Nanobody mutations at an acidic face of acyl carrier protein

The site on acyl carrier protein posed a problem of mixed chemistry. Its helices and adjoining loops placed hydrophobic side chains among aspartates and glutamates, so a binder had to cover nonpolar surface without stranding nearby charges away from water. All structures and binding changes described here were computed from predicted interfaces, and none was measured.

Target sequence: MNEQEIFEKVQTIISEQLGVDKSQVTKDANFANDLGADSLDTVELVMAIEEAFNIEIPDDAAEQISNLQQAVDFISQKVAA

Starting nanobody: QVQLVESGGGLVQAGGSLRLSCTASGRSISDYDVAWFRQAPGKERDRVSAIYAIGDRTWYHDSVKGRFTISRDNAKNTVYLQMNSLKPEDTAVYYCAAVLASPGYGSLGRAYWGQGTQVTVSS

Predicted starting complex, target first:
Amino acid sequence: MNEQEIFEKVQTIISEQLGVDKSQVTKDANFANDLGADSLDTVELVMAIEEAFNIEIPDDAAEQISNLQQAVDFISQKVAA
Amino acid sequence: QVQLVESGGGLVQAGGSLRLSCTASGRSISDYDVAWFRQAPGKERDRVSAIYAIGDRTWYHDSVKGRFTISRDNAKNTVYLQMNSLKPEDTAVYYCAAVLASPGYGSLGRAYWGQGTQVTVSS
């Protein structure tokens, strides 16, 4: 799965989980400040990403992921390994 | 760090009631957004209800609105889920989850989870 495919899949997950249009889910849009996520929304985002890619996101990695591109970067490294 | 223990699950006939408890230790539950999730066999873990630290605002999944009530008792460091008019489709393991109600900068959240309590609703 290439980076563009990961990007689009994660973009769709974020759009569906947060109830926002895909066009709002830009690479740098902050989950909370720009997309309206609350604390529980971000927990469910983690769960959805882990399930979709069959990966585990450790606490310290999750704390550094606040937008689509950061999630894509993390996922790309995990699935390439 | 906070530790959560669920209790109050069991076997109940359809139309019956149960009250679940999620008791915190290590930290005050008043600092957390708390949600009940449930997971039926072969299904994903889904959010059922939540109570938020700020303003005690509540949220309910449509499938439980009017039947379930979430509440918090800070003196007992406990969040409750009162479940009335139970249906067989409510059968699941119920988990409580707590997330610090921090000013968080939009990062992905990590919840502290309890071990779960089984609720079984028979017809």
């Amino acid at each position: 799965m290439n980076e563009q495919e990961i990007f689009e899949k994660v973009q769709t997950i974020i759009s569906e989980q947060l109830g926002v249009d895909k066009s709002q889910v830009t690479k740098d849009a902050n989950f909370a400040n720009d997309l309206g996520a609350d604390s529980l929304d971000t927990v469910e985002l983690v769960m959805a990403i882990e399930e979709a890619f069959n990966i585990e996101i450790p606490d310290d990695a999750a704390e550094q992921i606040s937008n689509l591109q950061q999630a894509v970067d993390f996922i790309s490294q995990k699935v390439a390994a | 760090q906070v530790q959560l223990v669920e209790s109050g699950g069991g076997l109940v006939q359809a139309g019956g009631s149960l009250r679940l408890s999620c008791t915190a230790s290590g930290r005050s539950i008043s600092d957390y957004d708390v949600a009940w999730f449930r997971q039926a066999p072969g299904k994903e873990r889904d959010r059922v209800s939540a109570i938020y630290a700020i303003g005690d605002r509540t949220w309910y999944h449509d499938s439980v609105k009017g039947r379930f009530t979430i509440s918090r008792d800070n003196a007992k460091n406990t969040v409750y889920l009162q479940m009335n008019s139970l249906k067989p489709e409510d059968t699941a393991v119920y988990y409580c989850a707590a997330v610090l109600a921090s000013p968080g900068y939009g990062s992905l959240g990590r919840a502290y989870w309890g071990q779960g309590t089984q609720v079984t609703v028979s017809s």

Numbering ran sequentially along each chain, without an antibody scheme. At the outset, the nanobody's framework residues Phe37, Arg47 and Trp113 lay along the target helix bearing Leu40, Glu44 and Met47, while CDR3 reached toward target Phe31 and Ile65. Each round mutated the parent sequence, meaning the best design up to that point.

In round 1, introducing p.Asp33Tyr into the parent sequence produced a large predicted loss in binding. Asp33, in CDR1, had hydrogen bonded to target Ser39, whereas the tyrosine variant could not be placed reliably on the target. A bulky ring probably could not stand in for the short carboxylate, and the mutation was discarded.

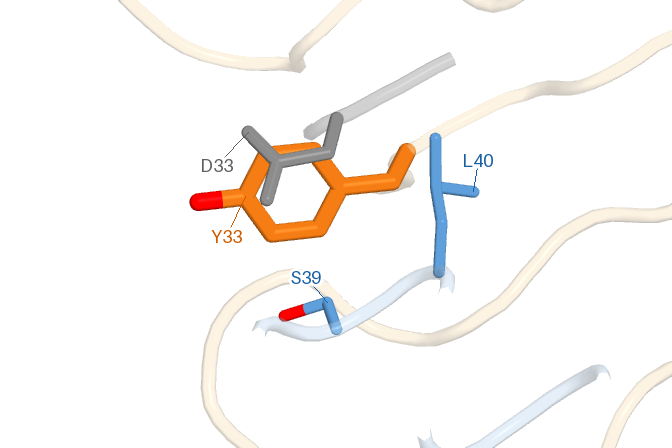
The p.Asp33Tyr site near target Ser39 and Leu40, with the old side chain gray, the new one orange and target residues blue. In every panel, a dashed line is a polar contact in that particular model; some don't hold up in repeat predictions, and the text doesn't count them.

In round 2, the CDR3 pair p.Val99Phe and p.Ala111Ser seemed to diminish predicted affinity. Val99 had rested against target Ser39 and Val43, and phenylalanine met Leu40 and Val43 instead. Ser111 only grazed the Val43 that alanine had covered. Other CDR3 contacts formed, but framework Phe37 and Trp113 lost target Glu44 and Met47, suggesting a shifted fit. Neither mutation could be blamed alone, and neither was kept.

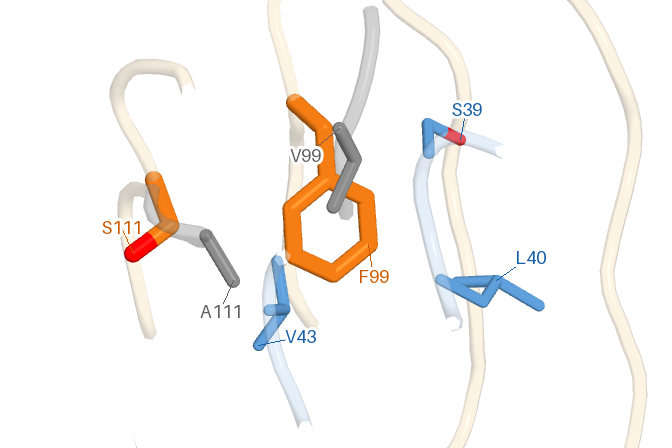
The p.Val99Phe and p.Ala111Ser sites with target Ser39, Leu40 and Val43.

In round 3, with p.Asp33Thr and p.Leu108Met, the binder's modelled hold on the target was much weaker. Besides Asp33 and its bond to target Ser39, this changed the CDR3 leucine that nestled among target Phe31, Leu45, Val46, Ala62 and Ile65. No dependable binding arrangement emerged, so the effect of the more flexible methionine remained unknown. The parent sequence stood.

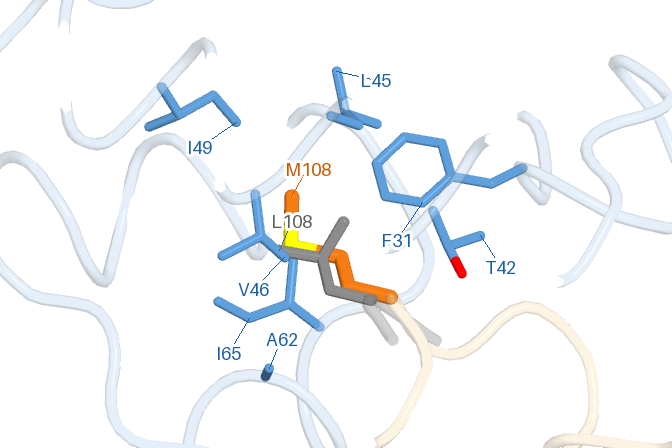
The p.Leu108Met site among target Phe31, Leu45, Val46, Ala62 and Ile65.

Benchmarked against the parent sequence in round 4, the variant with p.Val99Ser and p.Leu108Tyr ranked lower for predicted binding. Ser99 hardly reached target Ser39 and Val43. Tyr108 contacted target Thr42, Val46 and Ala62, but lost Phe31, Leu45, Ile65 packing and the backbone bond to Ala62. The phenol seemed to fit the pocket less fully than leucine, although either mutation could have caused the decline. Both were dropped.

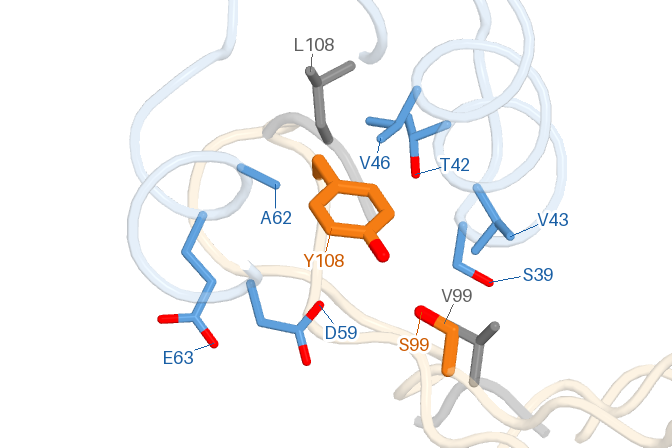
The p.Leu108Tyr and p.Val99Ser sites with target Ser39, Thr42, Val43, Val46 and Ala62.

When p.Gly109Asn was applied in round 5, contact with the target was expected to strengthen greatly. This CDR3 glycine had bonded to target Thr42 through its backbone. Asparagine preserved that bond and added another from its side chain, while binder Val99 gained target Leu40 and binder Arg110 gained Pro58. A polar side chain may have filled unused space and settled the loop. This variant became the parent sequence.

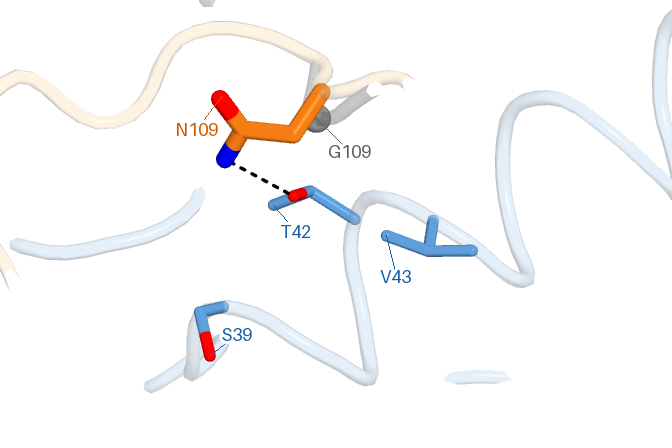
The p.Gly109Asn site beside target Ser39, Thr42 and Val43.

Introduced in round 6, p.Arg110Lys produced a gain in predicted binding. In the updated parent sequence, this CDR3 arginine had formed salt bridges with target Glu50 and Asp59, bonded to the Ile57 backbone and leaned on Pro58 and Asp59. Lysine gave up the Asp59 salt bridge and the Pro58 contact but retained the rest. The shorter contact list did not explain the gain, though a compact ammonium group may have suited the space better. Lys110 was carried forward.

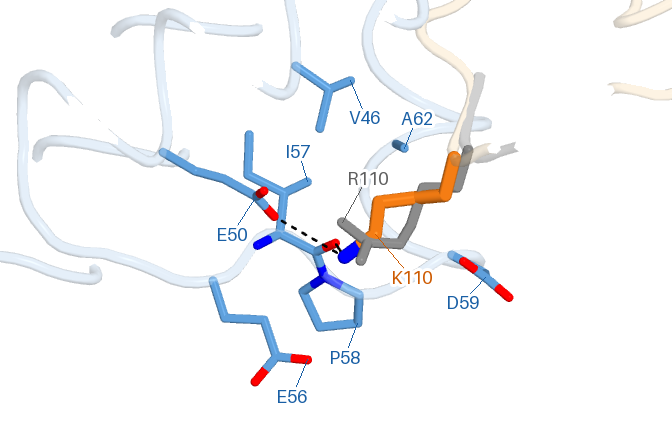
The p.Arg110Lys site with target Glu50, Ile57, Pro58 and Asp59.

In round 7, p.Ser107Pro seemed to lower the computed affinity. Both residues lay against target Glu63, so the local contacts offered little explanation. Proline may have constrained the CDR3 backbone just before Leu108, and framework Glu44 also came near the like-charged target Glu51. Serine was retained.

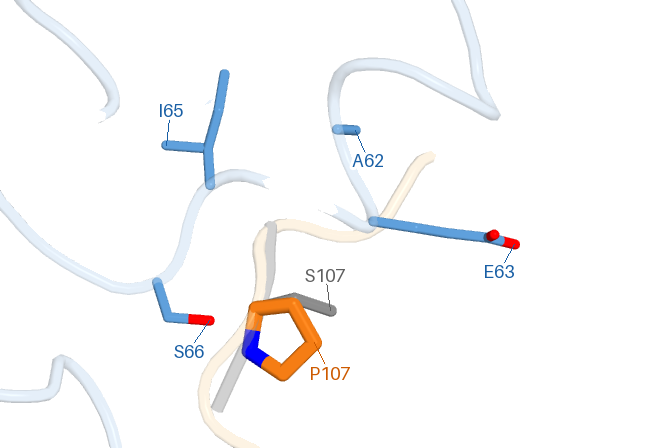
The p.Ser107Pro site near target Ala62, Glu63, Ile65 and Ser66.

In round 8, the variant carrying p.Gly106Tyr and p.Asn109Tyr had a far weaker predicted hold. Tyr106 reached target Asn30 and Asn33, where glycine had only skimmed the surface. Tyr109, however, lost the hydrogen bonds to target Thr42, and binder Val99 came away from Leu40 and Val43. The added rings together probably unseated part of CDR3, and the pair was rejected.

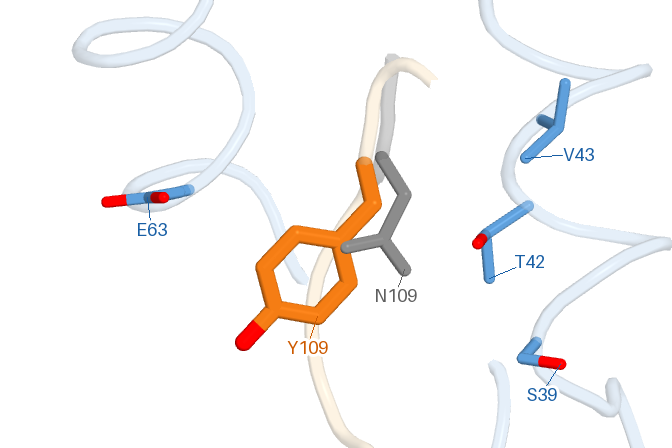
The p.Asn109Tyr site with target Ser39, Thr42, Val43 and Glu63.

In round 9, the variant with p.Pro103Leu and p.Lys110Tyr ranked far below the parent sequence for predicted binding. Pro103, in CDR3, had touched target Ser39, and Lys110 had engaged Glu50, Ile57 and Asp59. The variant's position on the target was uncertain. Removing a positive charge from an acidic patch was a plausible cause, but so was altering the loop's shape. Neither mutation was adopted.

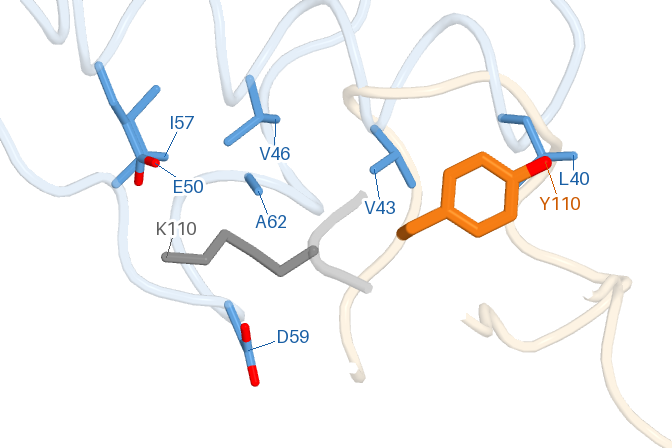
The p.Lys110Tyr variant laid onto the earlier design's pose, near target Glu50, Ile57 and Asp59.

With p.Leu108Ile and p.Asn109Ala applied in round 10, binding was expected to weaken sharply. Isoleucine kept leucine's hydrophobic neighbors and added target Thr42, but lost the backbone bond to Ala62. Alanine held Thr42 through the backbone only. Branching near the main chain at 108, loss of the polar side chain at 109, or both could have been responsible. The parent sequence was unchanged.

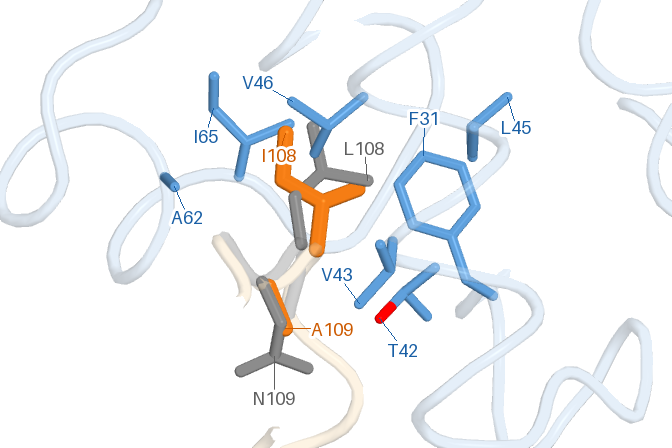
The p.Leu108Ile and p.Asn109Ala sites with target Phe31, Thr42, Val46, Ala62 and Ile65.

Introducing p.Ser107Gly in round 11 produced a loss in modelled binding. Serine had rested on target Glu63, whereas glycine merely brushed it and its neighbors. Taken with the proline result, this suggested that position 107 benefited from a small side chain on a backbone neither locked nor unusually free. Serine stayed.

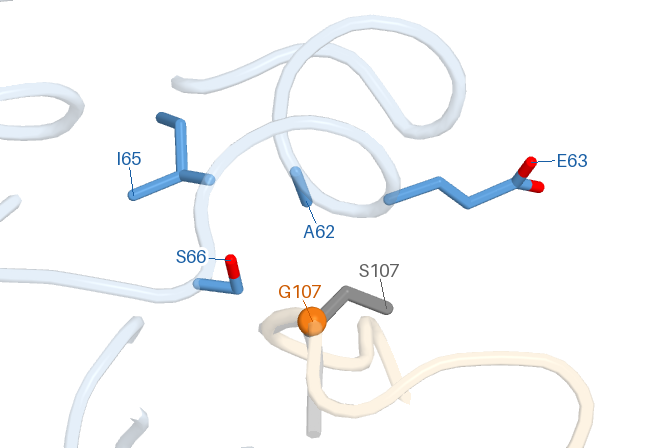
The p.Ser107Gly site beside target Ala62, Glu63, Ile65 and Ser66.

In round 12, p.Asp33Asn with p.Ala111Tyr seemed to diminish predicted affinity severely, and no credible complex was obtained. Asparagine removed the charge from the residue that had bonded to target Ser39, and tyrosine put a large ring where a methyl group had met Val43. Either could have disrupted the fit, and both were set aside.

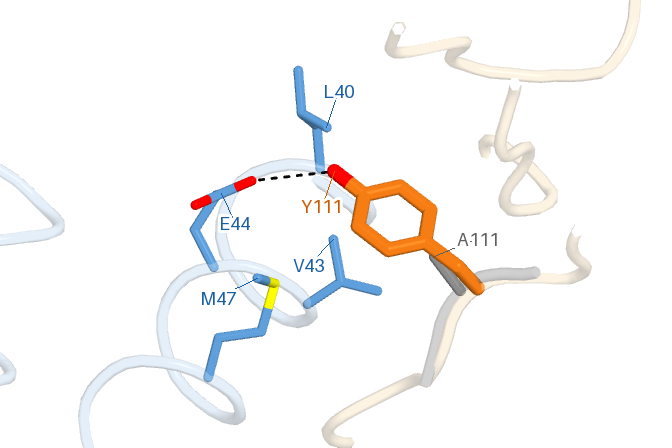
The p.Ala111Tyr site with target Leu40, Val43, Glu44 and Met47.

In round 13, the p.Val99Gln variant's computed hold on the target was much weaker. Valine had covered target Ser39, Leu40 and Val43, but glutamine retained only Ser39. Binder Asp33 picked up Leu40, yet binder Arg47 lost it, and Asn109 lost its backbone bond to Thr42. Consistent with the paired phenylalanine and serine variants, this isolated mutation suggested a need for a compact hydrophobic residue. Valine was kept.

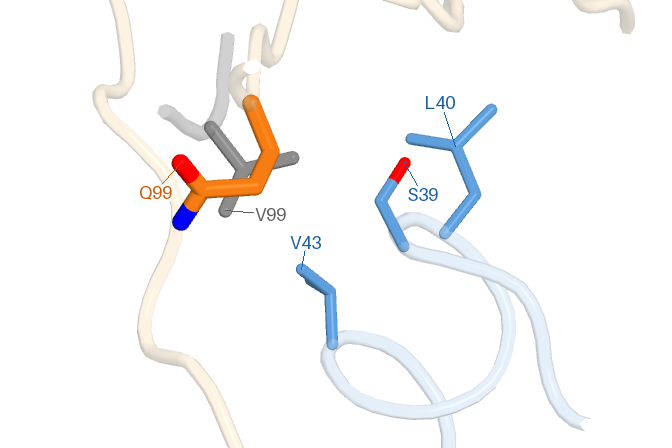
The p.Val99Gln site against target Ser39, Leu40 and Val43.

Benchmarked against the parent sequence in round 14, p.Pro103Arg ranked about equally for predicted binding. Arginine exchanged proline's contact with target Ser39 for salt bridges to Asp59 and Glu63, while framework Glu44 again approached target Glu51. The costs of desolvating the charges and ordering a long side chain may have cancelled the attraction. The mutation was not carried forward.

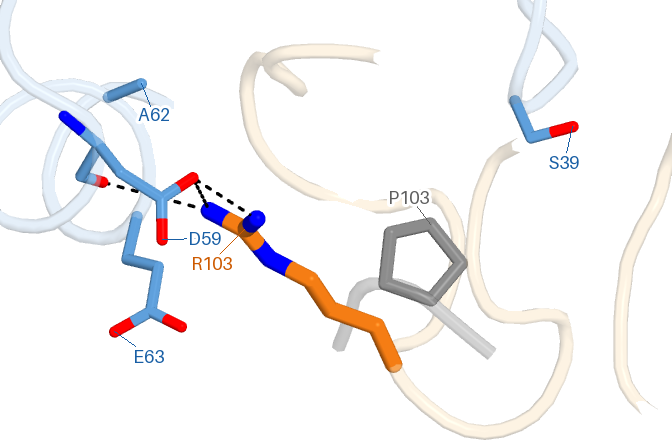
The p.Pro103Arg site with target Ser39, Asp59, Ala62 and Glu63.

When p.Leu100Asn and p.Asn109Lys were applied in round 15, binding was expected to strengthen. Neither residue at CDR3 position 100 touched the target consistently. Lys109 kept the backbone bond to target Thr42 but lacked asparagine's side-chain bond, so that bond was evidently dispensable in this combination. Direct contacts did not account for the gain, which might have reflected longer-range attraction to the acidic target or an effect of Asn100 on the loop. Both mutations entered the parent sequence.

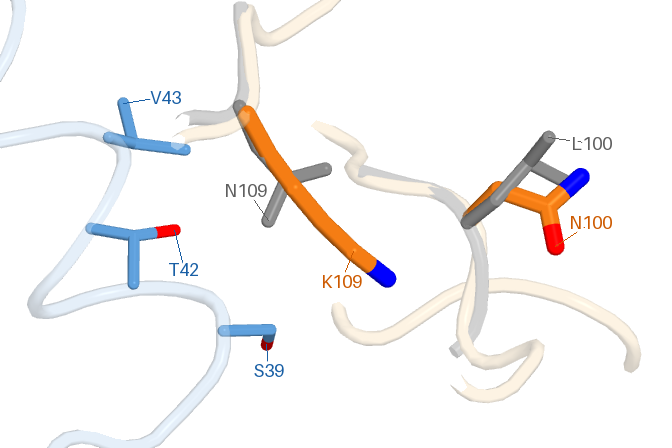
The p.Asn109Lys and p.Leu100Asn sites with target Ser39, Thr42 and Val43.

Introduced in round 16, p.Tyr105Thr produced essentially no net change in predicted binding. This CDR3 position bonded to target Asn30 through its backbone, which threonine did as well as tyrosine. The ring apparently contributed little, and the parent sequence was retained.

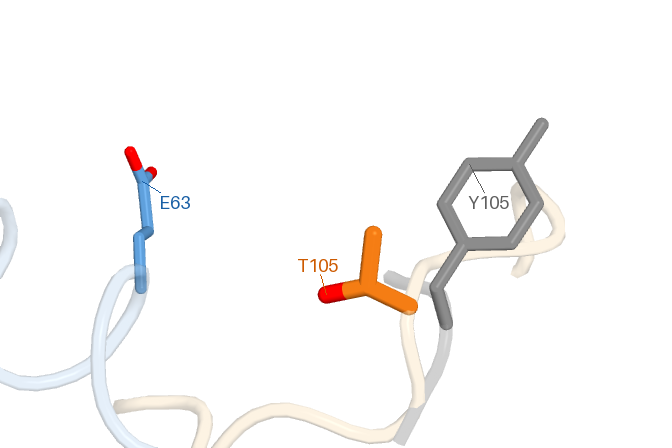
The p.Tyr105Thr site with target Glu63.

The best design overall came from round 15 and was predicted to bind far better than the start, with a confidently modelled interface. It carried p.Leu100Asn, p.Gly109Lys (by way of asparagine) and p.Arg110Lys.

Final nanobody: QVQLVESGGGLVQAGGSLRLSCTASGRSISDYDVAWFRQAPGKERDRVSAIYAIGDRTWYHDSVKGRFTISRDNAKNTVYLQMNSLKPEDTAVYYCAAVNASPGYGSLKKAYWGQGTQVTVSS

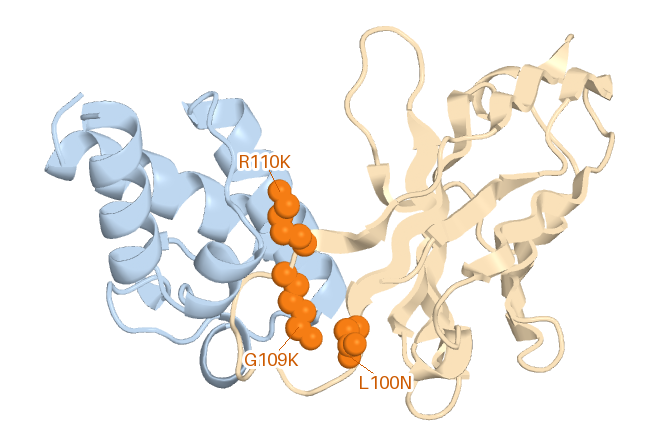
The whole final complex, with the target pale blue, the binder pale orange and side chains that differ from the start as orange spheres.

The predictions favored a binder with closely fitted hydrophobic residues flanked by polar ones. Binder Leu108 filled the pocket around target Phe31, Leu45, Val46, Ala62 and Ile65, although its replacements were tested only in pairs. Compact Val99 covered target Leu40 and Val43, with Ala111 also against Val43. Lysine was preferred to arginine at 110, facing target Glu50, while 109 did best with asparagine or, alongside Asn100, lysine, each preserving the backbone bond to target Thr42. Asp33 at target Ser39 and Ser107 at Glu63 were best left alone. Binder Arg47, paired with target Asp41 and Glu44, and Tyr52, bonded to Asp38, also supported the interface but were never varied.

Positions 103 and 105 each tolerated a substitution without benefit, showing that added salt bridges did not guarantee better predicted binding. The computed results argued against a polar residue at 99, proline or glycine at 107 and tyrosine at 33, and, less directly, against new aromatic bulk at 99, 106 or 108 through 111.